Scientist: The target is bacterial glutamate 5-kinase, possibly just one domain of it, and the site is a largely helical surface mixing hydrophobic and charged residues.

The target sequence is: MVCLRRRSNPGMTSNATNKYSHTQQHKHNIQVFASMKKKLIIKIGTSTLTAGTNRISFAVIESMARQIVELKKTYDVVIVSSGAIATARQFVEINGYLKNVDSKQAMSAIGQTKLIELYDTIFSTFGLNIAQILLTYRDFENPVANENTRNTINRLWQAGYIPIVNENDTVSIEEILLGDNDKLSALVAVITEADLLVLVSDIDGIFDQNPHLHPEAKHFSEVSDLDSVRHCIEEKNSTLGTGGMSSKVYAAEICMRNDVEMWIVNGQRSNYIIQALKGEIPFTKFKK

The starting design, an 83-residue minibinder, is: MSDLDELREEYNLDDLGRRLLLRMRERAASGGSPEQREREARAAFRARMVAALEFAGLSEEEAREEAEELLARAERRVERERR

The predicted pose of the binder on its target:
């Protein structure tokens, strides 16, 4: 399932198609062009987007846009974003308008419109064009939907767009599947055959214990065996409060089984993706 | 510092306003007369800035007033940079 919000001069449905032998040459040229860049998926969760407040942070979105201006030189980029329900709640506080909306699915639909508008406004000021994609986990189980999703992302990349993916909460009844979209981002990375998935977090990746409570906590810079960190997380379960970390380990399992490299990078650090690529900040890398 | 001054600093609104004005002018550059292009750019700036300011917590009326102030500030900044 694909949702495009911008008018684009090259209509993807009218790129057709037909008539004479030039169609085969166009398809060949498009395929060759599309294979030139590395593929990067960036996941940004609600807690990152709000930066510890009850409002979506412009600075977080601006920081992402500034980084993507540079990243686009070598990567085709997808953003997997949360924050639709948080956005809707923000507007309830301001206007009372959403006071009578008693469905998280309805709130997500309302909030998603406002959130994507903010992304568009900010990204456009950096010369970036975005496109909205809403998916369900069923889309990854259906081979036709899976192929259509991959093809749509590839065509958006060819047109120079930054796809912004979120779960389609209007057709999902399970809030548990909103585990900050870590699983969704891993599945997107797999179907696109991404070279790298970056999960943006509020800490420098995996530690052997909570570094806020234990100055002696040891950072894992690279994980090649998930059982080593899964054991550590399970032993510290009662003392760590590691709920968000378990979803990240699960996403890492998906990525590693499918030969996708995954990083956990602290989004509170300046220029964090660029600095991680240069090896100038600590982060955790998951690879076989 | 006033609530609006805090909002401008917290959300870096002067820099956002500068970038937004330049972008809206760029999009309008293929239009009609210079005066028509500028009117279109200012209108587009207002619409997007009002939406962003409401997102940041202002009422619709407050957002309209602040968008005008941010537009004026952006115009002055861009003019200084051209000198």
């Amino acid at each position: 399932m694909v949702c495009l919000r911008r008018r684009s001069n090259p209509g993807m449905t009218s790129n057709a198609t037909n008539k004479y032998s030039h169609t085969q040459q166009h398809k060949h040229n498009i395929q060759v062009f599309a294979s030139m860049k590395k593929k990067l998926i960036i996941k940004i969760g609600t807690s990152t987007l709000t930066a510890g407040t009850n409002r979506i942070s412009f600075a977080v979105i601006e920081s992402m846009a500034r980084q993507i201006v540079e990243l686009k030189k070598t990567y085709d980029v997808v953003i997997v974003s949360s924050g639709a329900i948080a956005t809707a709640r923000q507007f309830v506080e301001i206007n009372g308008y959403l006071k009578n909306v008693d469905s998280k699915q309805a709130m997500s639909a309302i909030g998603q419109t406002k959130l994507i508008e903010l992304y568009d406004t900010i990204f456009s000021t950096f010369g970036l064009n975005i496109a909205q994609i809403l998916l369900t986990y069923r889309d990854f189980e259906n081979p036709v939907a899976n192929e259509n999703t991959r093809n749509t992302i590839n065509r958006l990349w060819q047109a120079g767009y930054i796809p912004i993916v979120n779960e389609n909460d209007t057709v999902s009844i399970e809030e548990i599947l909103l585990g900050d979209n870590d699983k969704l981002s891993a599945l997107v990375a797999v179907i696109t055959e991404a070279d790298l998935l970056v999960l943006v977090s509020d800490i420098d990746g995996i530690f052997d214990q909570n570094p806020h409570l234990h100055p002696e906590a040891k950072h894992f810079s690279e994980v090649s065996d998930l059982d080593s960190v899964r054991h550590c997380i399970e032993e510290k379960n009662s003392t760590l409060g590691t709920g968000g970390m378990s979803s990240k380990v699960y996403a890492a399992e998906i990525c590693m089984r499918n030969d996708v490299e995954m990083w956990i990078v602290n989004g509170q650090r300046s220029n964090y993706i660029i600095q991680a690529l240069k090896g100038e900040i600590p982060f955790t890398k998951f690879k076989k | 510092m006033s609530d609006l001054d805090e909002l401008r600093e917290e959300y870096n609104l002067d820099d956002l306003g500068r970038r937004l004005l330049l972008r809206m002018r760029e999009r309008a550059a293929s239009g009609g007369s210079p005066e028509q292009r500028e009117r279109e750019a200012r209108a587009a700036f207002r619409a997007r800035m009002v939406a962003a300011l409401e997102f940041a917590g202002l009422s619709e009326e407050e957002a309209r007033e602040e968008a005008e102030e941010l537009l004026a500030r952006a115009e002055r900044r861009v003019e200084r940079e051209r000198r």

How do they meet?

Colleague: Every structure and outcome here is computed, with no experimental check. In the model, the binder's Tyr11, Leu16 and Ala52 gather around target Phe58, and its Phe55 lies in a neighbouring, mostly hydrophobic patch. Binder Asp15, Arg19 and Arg48 form salt bridges with target Arg66, Glu62 and Asp120, respectively. This design is our reference until a candidate beats it.

Scientist: What happens on changing the binder's arginine 27 to proline and alanine 52 to aspartate?

Colleague: That candidate comes out behind in the prediction. Arg27 in helix 2 only grazes target Ser124, while Ala52 in helix 3 rests on target Phe58. With both changed, the binder has no reliable placement. Proline may disrupt the helix, or aspartate may sit poorly against an aromatic ring.

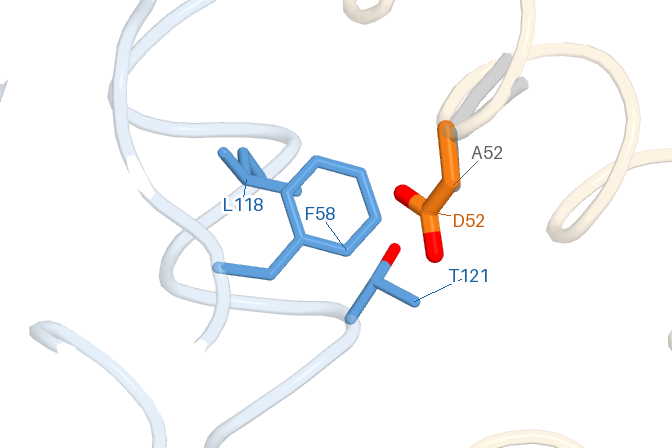
Alanine 52 to aspartate, overlaid on the reference pose, with the old side chain gray, the new one orange, and target Phe58, Leu118 and Thr121 blue. These views use one predicted model apiece and draw its polar contacts as dashes; the description keeps to bonds found in a majority of the models.

Scientist: And arginine 48 to lysine, in helix 3?

Colleague: It comes out about level, so the reference stays. Lysine keeps the salt bridge to target Asp120 but loses arginine's hydrogen bond and packing with Thr121. Binder Ala51 gains contact with target Glu117, which may compensate.

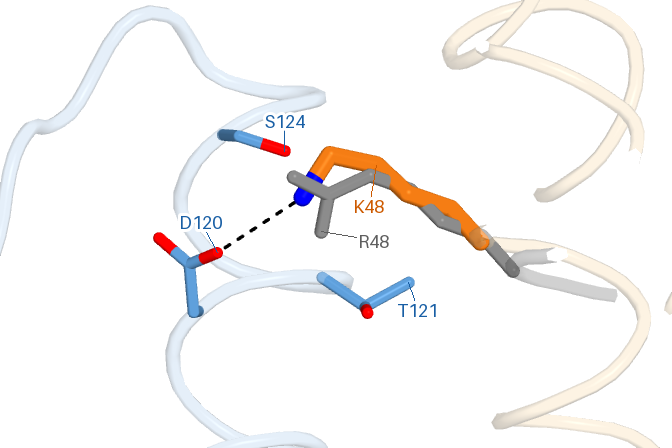
Arginine 48 to lysine, beside target Asp120, Thr121 and Ser124.

Scientist: What about arginine 19 to leucine with leucine 20 to serine?

Colleague: The prediction puts that pair behind. From helix 2, Arg19 pairs with target Glu62, hydrogen-bonds to Thr125 and lies against Thr125 and Phe126. Binder Leu20 also leans on Thr125. The candidate has no dependable pose, and either change could be responsible.

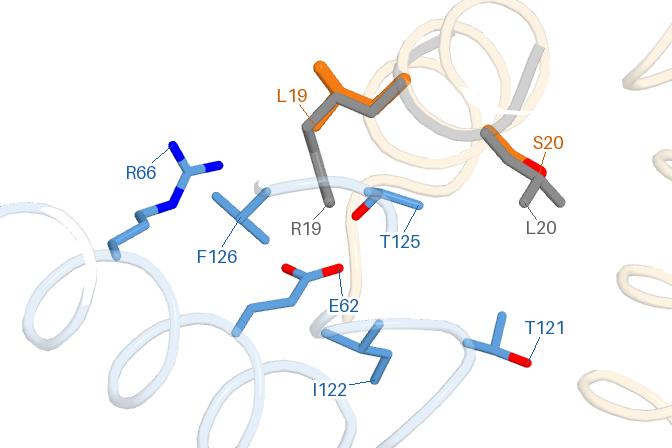
Arginine 19 to leucine and leucine 20 to serine, overlaid on the reference pose near target Glu62, Thr125 and Phe126.

Scientist: Suppose we take arginine 19 to glutamine and arginine 23 to glutamate?

Colleague: This also comes out behind, with its placement uncertain. In the reference, Arg23 touches target Ser124 and hydrogen-bonds to its backbone. Glutamate cannot donate that bond, and glutamine cannot form a salt bridge with target Glu62, so both are plausible costs.

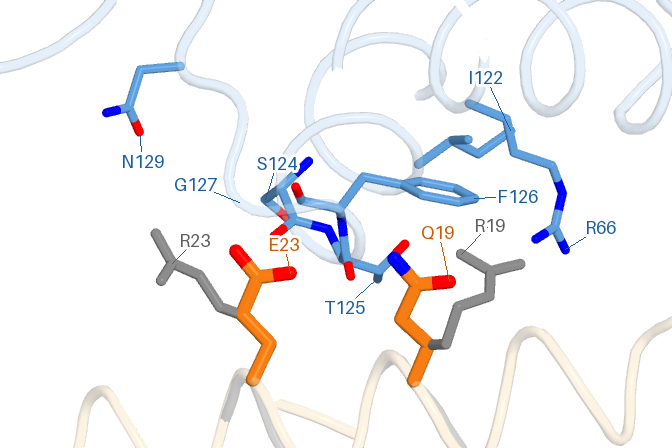
Arginine 19 to glutamine and arginine 23 to glutamate, overlaid on the reference pose near target Ser124, Thr125 and Phe126.

Scientist: How does leucine 16 to phenylalanine fare, in helix 2?

Colleague: It comes out ahead in the prediction and becomes the reference. Leucine touches target Phe58, whereas phenylalanine also reaches Thr121 and Thr125. The pose shifts, and binder Phe55 loses its packing against target Phe58 and Gln90. The larger ring probably fills the space well enough to outweigh that.

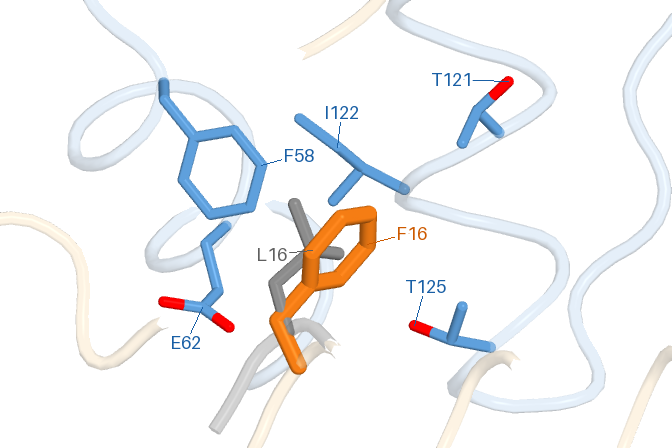
Leucine 16 to phenylalanine, among target Phe58, Thr121, Ile122 and Thr125.

Scientist: And phenylalanine 16 to tyrosine?

Colleague: That falls far behind in the prediction. Phenylalanine fits against target Phe58, Thr121 and Thr125, but tyrosine yields no convincing pose. The only addition is a hydroxyl, which may lack room or a hydrogen-bond partner there.

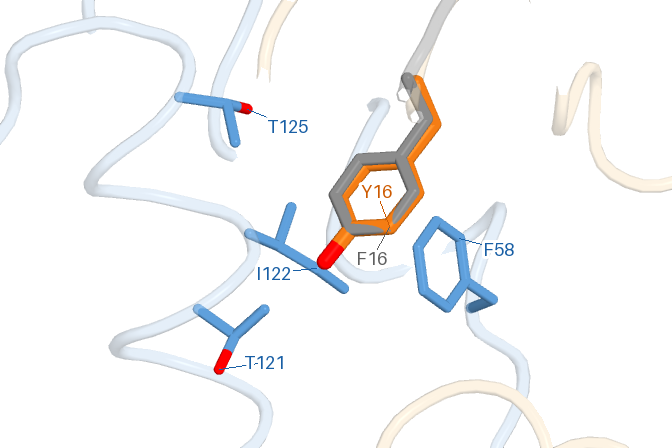
Phenylalanine 16 to tyrosine, with target Phe58, Thr121, Ile122 and Thr125.

Scientist: What does leucine 4 to proline do?

Colleague: The candidate comes out ahead, so Pro4 joins Phe16 in the reference. Neither residue, near the start of helix 1, keeps steady contact with the target, so the contacts don't explain the gain.

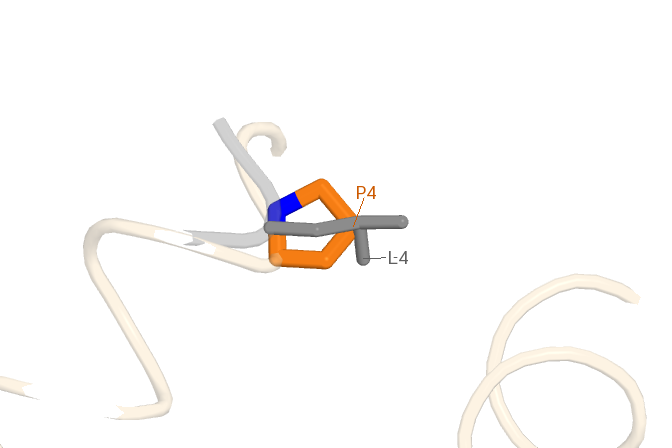
Leucine 4 to proline, with no target residue close enough to draw.

Scientist: How about alanine 52 to arginine?

Colleague: It lands far behind in the prediction. Alanine's methyl group sits against target Phe58, and with arginine the binder cannot be placed confidently. As aspartate hints too, this spot may suit neither extra bulk nor charge.

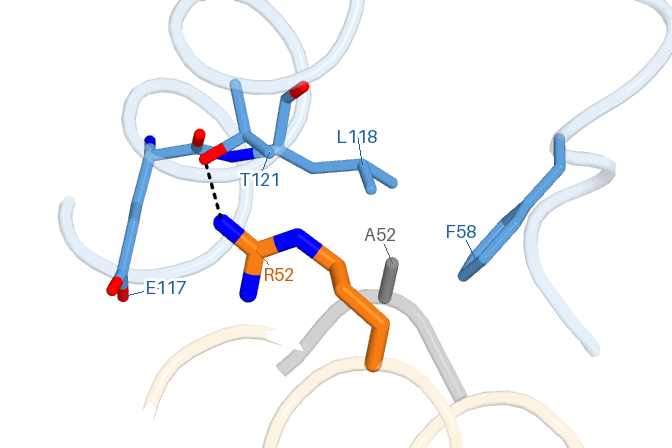
Alanine 52 to arginine, near target Phe58, Glu117, Leu118 and Thr121.

Scientist: What if arginine 19 to leucine is made alone?

Colleague: Alone, it comes out far behind, without a trustworthy pose. Leucine can supply neither the salt bridge to target Glu62 nor the hydrogen bond to Thr125. Those polar contacts appear valuable, even though they put the binder's arginine near the like charge of target Arg66.

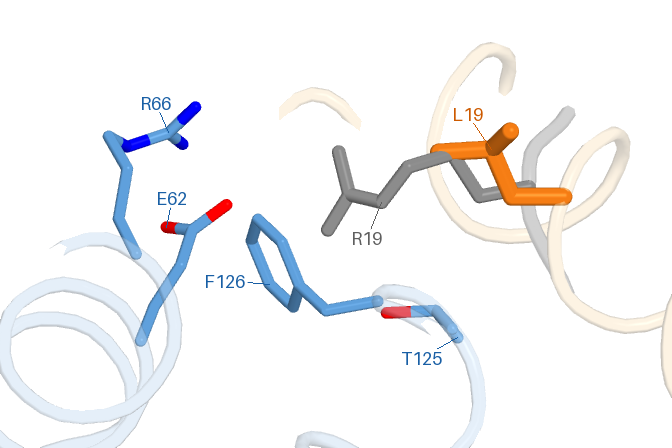
Arginine 19 to leucine, facing target Glu62, Arg66, Thr125 and Phe126.

Scientist: And arginine 19 to glutamine with leucine 20 to phenylalanine?

Colleague: Far behind again in the prediction, and no clear pose emerges. Losing the charge opposite target Glu62 would fit the other results at position 19, but a ring replacing Leu20 might also crowd target Thr125.

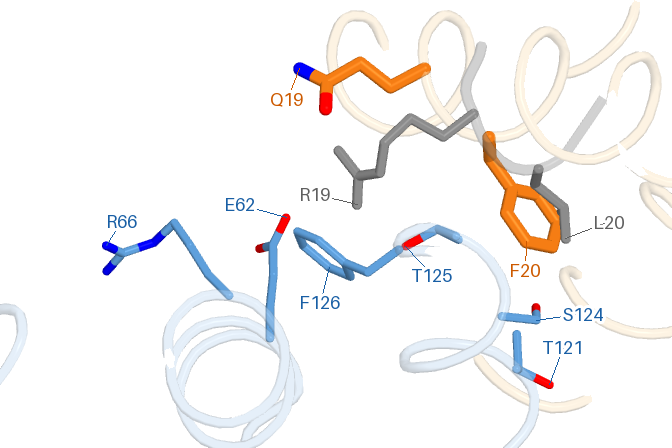
Arginine 19 to glutamine and leucine 20 to phenylalanine, near target Glu62, Thr125 and Phe126.

Scientist: Where does leucine 20 to tyrosine with phenylalanine 55 to asparagine end up?

Colleague: Far behind the reference, with no reliable predicted arrangement. Phe55, on helix 3, normally nestles among target Ile56, Thr87, Phe91, Lys114 and Leu118. Small, polar asparagine would probably cover that patch poorly, though its effect can't be separated from that of a bulky tyrosine beside target Thr125.

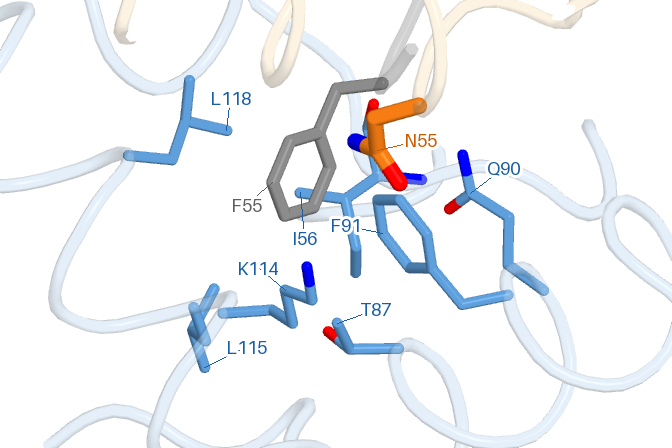
Phenylalanine 55 to asparagine, overlaid on the reference pose among target Ile56, Thr87, Phe91, Lys114 and Leu118.

Scientist: What about glutamate 61 to alanine, in helix 4?

Colleague: The prediction is roughly a tie, and the change isn't kept. Neither side chain has a lasting contact with the target. Binder Arg23 picks up a hydrogen bond to the backbone of target Ser124, without evident benefit.

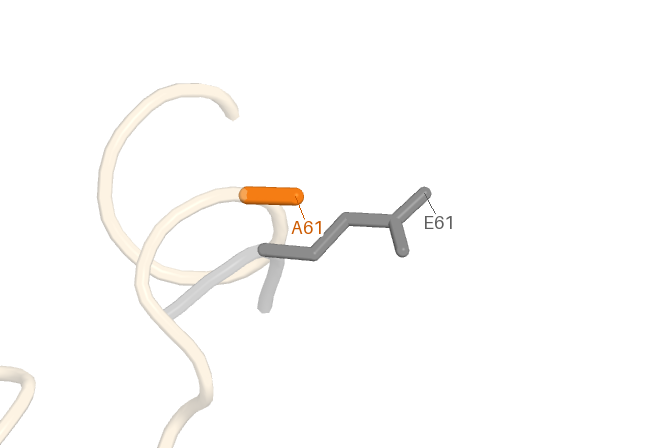
Glutamate 61 to alanine, with no target residue within drawing range.

Scientist: And arginine 23 to tyrosine together with alanine 52 to glycine?

Colleague: Together they come out far behind, leaving the pose in doubt. In the current reference, Arg23 touches target Ser124 and hydrogen-bonds to Asn129, which tyrosine may not reproduce. Glycine removes the methyl against target Phe58 and could loosen helix 3. Either might account for the drop.

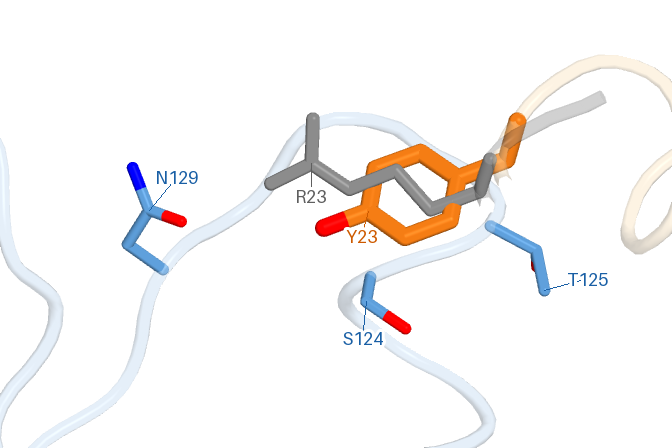
Arginine 23 to tyrosine, beside target Ser124, Thr125 and Asn129.

Scientist: What comes of phenylalanine 16 to leucine plus phenylalanine 55 to tyrosine?

Colleague: The prediction leaves it far behind, with no secure placement. Position 16 gives up the ring that now touches target Phe58, Thr121, Ile122 and Thr125, while position 55 brings a hydroxyl toward a mostly hydrophobic patch. The starting design docks with Leu16, so I suspect the tyrosine contributes, but it isn't tested alone.

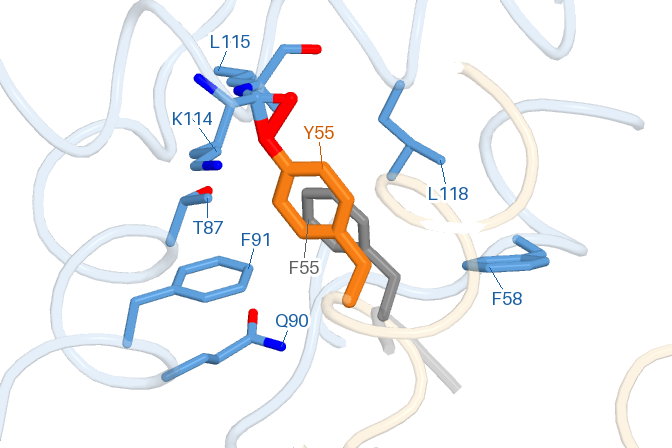
Phenylalanine 55 to tyrosine, among target Phe58, Thr87, Phe91, Lys114 and Leu118.

Scientist: How about methionine 24 to glutamate with glutamate 68 to arginine?

Colleague: That pair comes out far ahead in the prediction, and both enter the reference. Neither position, in helices 2 and 4 respectively, steadily touches the target before or after. Elsewhere, binder Tyr11 gains packing and a hydrogen bond with target Glu62, and binder Phe55 regains target Phe58. Binder Phe16 and Glu54 lose contact with target Phe58 and Phe91, respectively. The effect seems indirect, perhaps through how the binder's helices settle, and neither change can take sole credit.

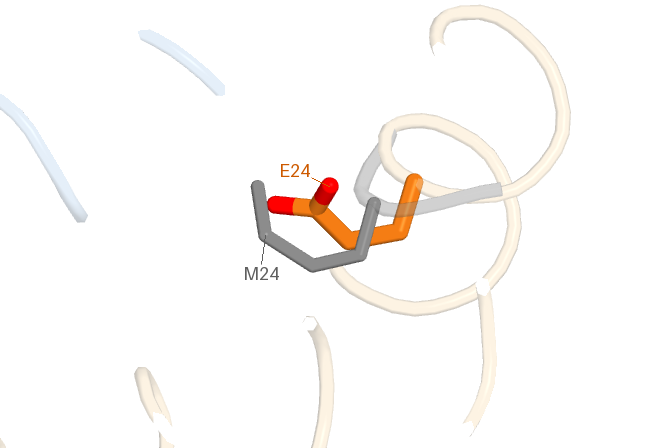
Methionine 24 to glutamate, with no target residue near enough to show.

Scientist: And tyrosine 11 to phenylalanine with arginine 48 to alanine?

Colleague: This candidate comes out far behind. At loop position 11, phenylalanine still touches target Phe58, Ala59 and Glu62 but loses the hydrogen bond to Glu62. Ala48 gives up the salt bridge to target Asp120 and the hydrogen bond and packing with Thr121. The lost polar contacts are a likely cause, though each change's share is unknown.

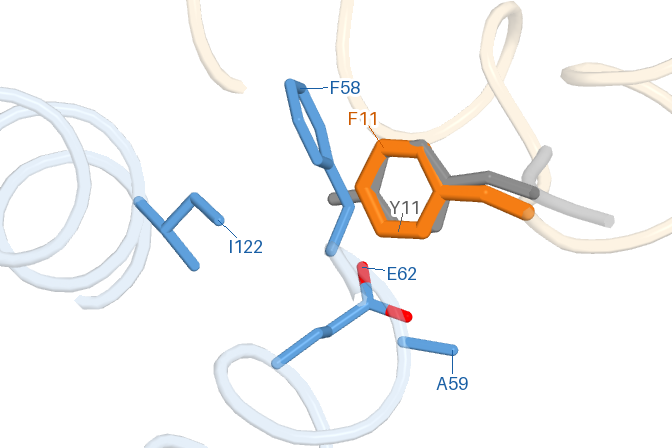
Tyrosine 11 to phenylalanine, against target Phe58, Ala59 and Glu62.

Scientist: What does serine 2 to tyrosine give?

Colleague: A candidate far behind in the prediction. Neither residue at this loop position holds a target contact. However, binder Tyr11 loses its packing with target Ala59 and Glu62 and its hydrogen bond to Glu62, while binder Phe16 regains target Phe58. Disturbing Tyr11 may be the cost, but the contacts don't show how position 2 causes it.

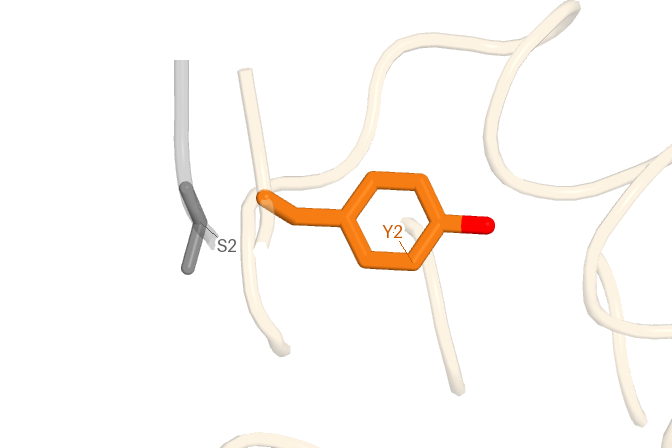
Serine 2 to tyrosine, with the old binder overlaid on the new pose and no target residue close enough to draw.

Scientist: Which design is best overall?

Colleague: The one carrying leucine 4 to proline, leucine 16 to phenylalanine, methionine 24 to glutamate and glutamate 68 to arginine. It comes out far ahead of the start, with a confidently predicted interface.

Its sequence is: MSDPDELREEYNLDDFGRRLLLRERERAASGGSPEQREREARAAFRARMVAALEFAGLSEEEAREEARELLARAERRVERERR

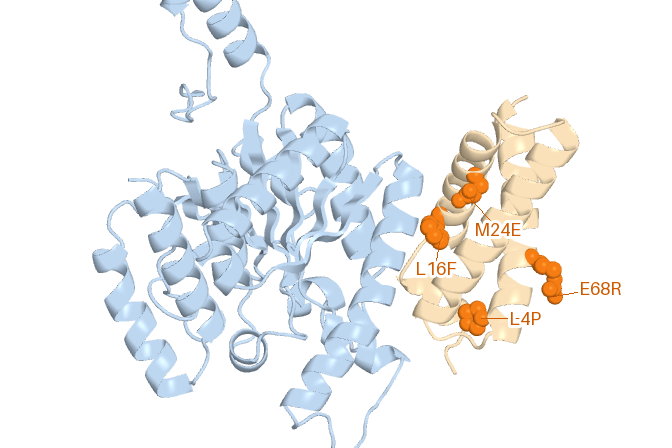
The whole final complex, with the target pale blue, the binder pale orange and side chains that differ from the start as orange spheres.

Scientist: So what does this target want from a binder?

Colleague: The predictions favor a hydrophobic centre with polar contacts around it. On the binder, that means phenylalanine at 16 against target Thr121, Ile122 and Thr125, phenylalanine at 55 in the patch around target Ile56, Phe58, Phe91 and Leu118, and a small alanine at 52 against target Phe58.

Around those, they favor arginine at 19 for target Glu62 and Thr125, and arginine or lysine at 48 for target Asp120. Binder Tyr11, with its hydrogen bond to target Glu62, looks worth keeping, as do binder Leu20 and Arg23, though none is changed alone. Positions away from the interface count too: Pro4, the Glu24 and Arg68 combination, and serine over tyrosine at 2.

The predictions argue against tyrosine at 16, leucine at 19 and arginine at 52. Less directly, they discourage polar replacements at 55, aspartate or glycine at 52, and removing the positive charge at 48.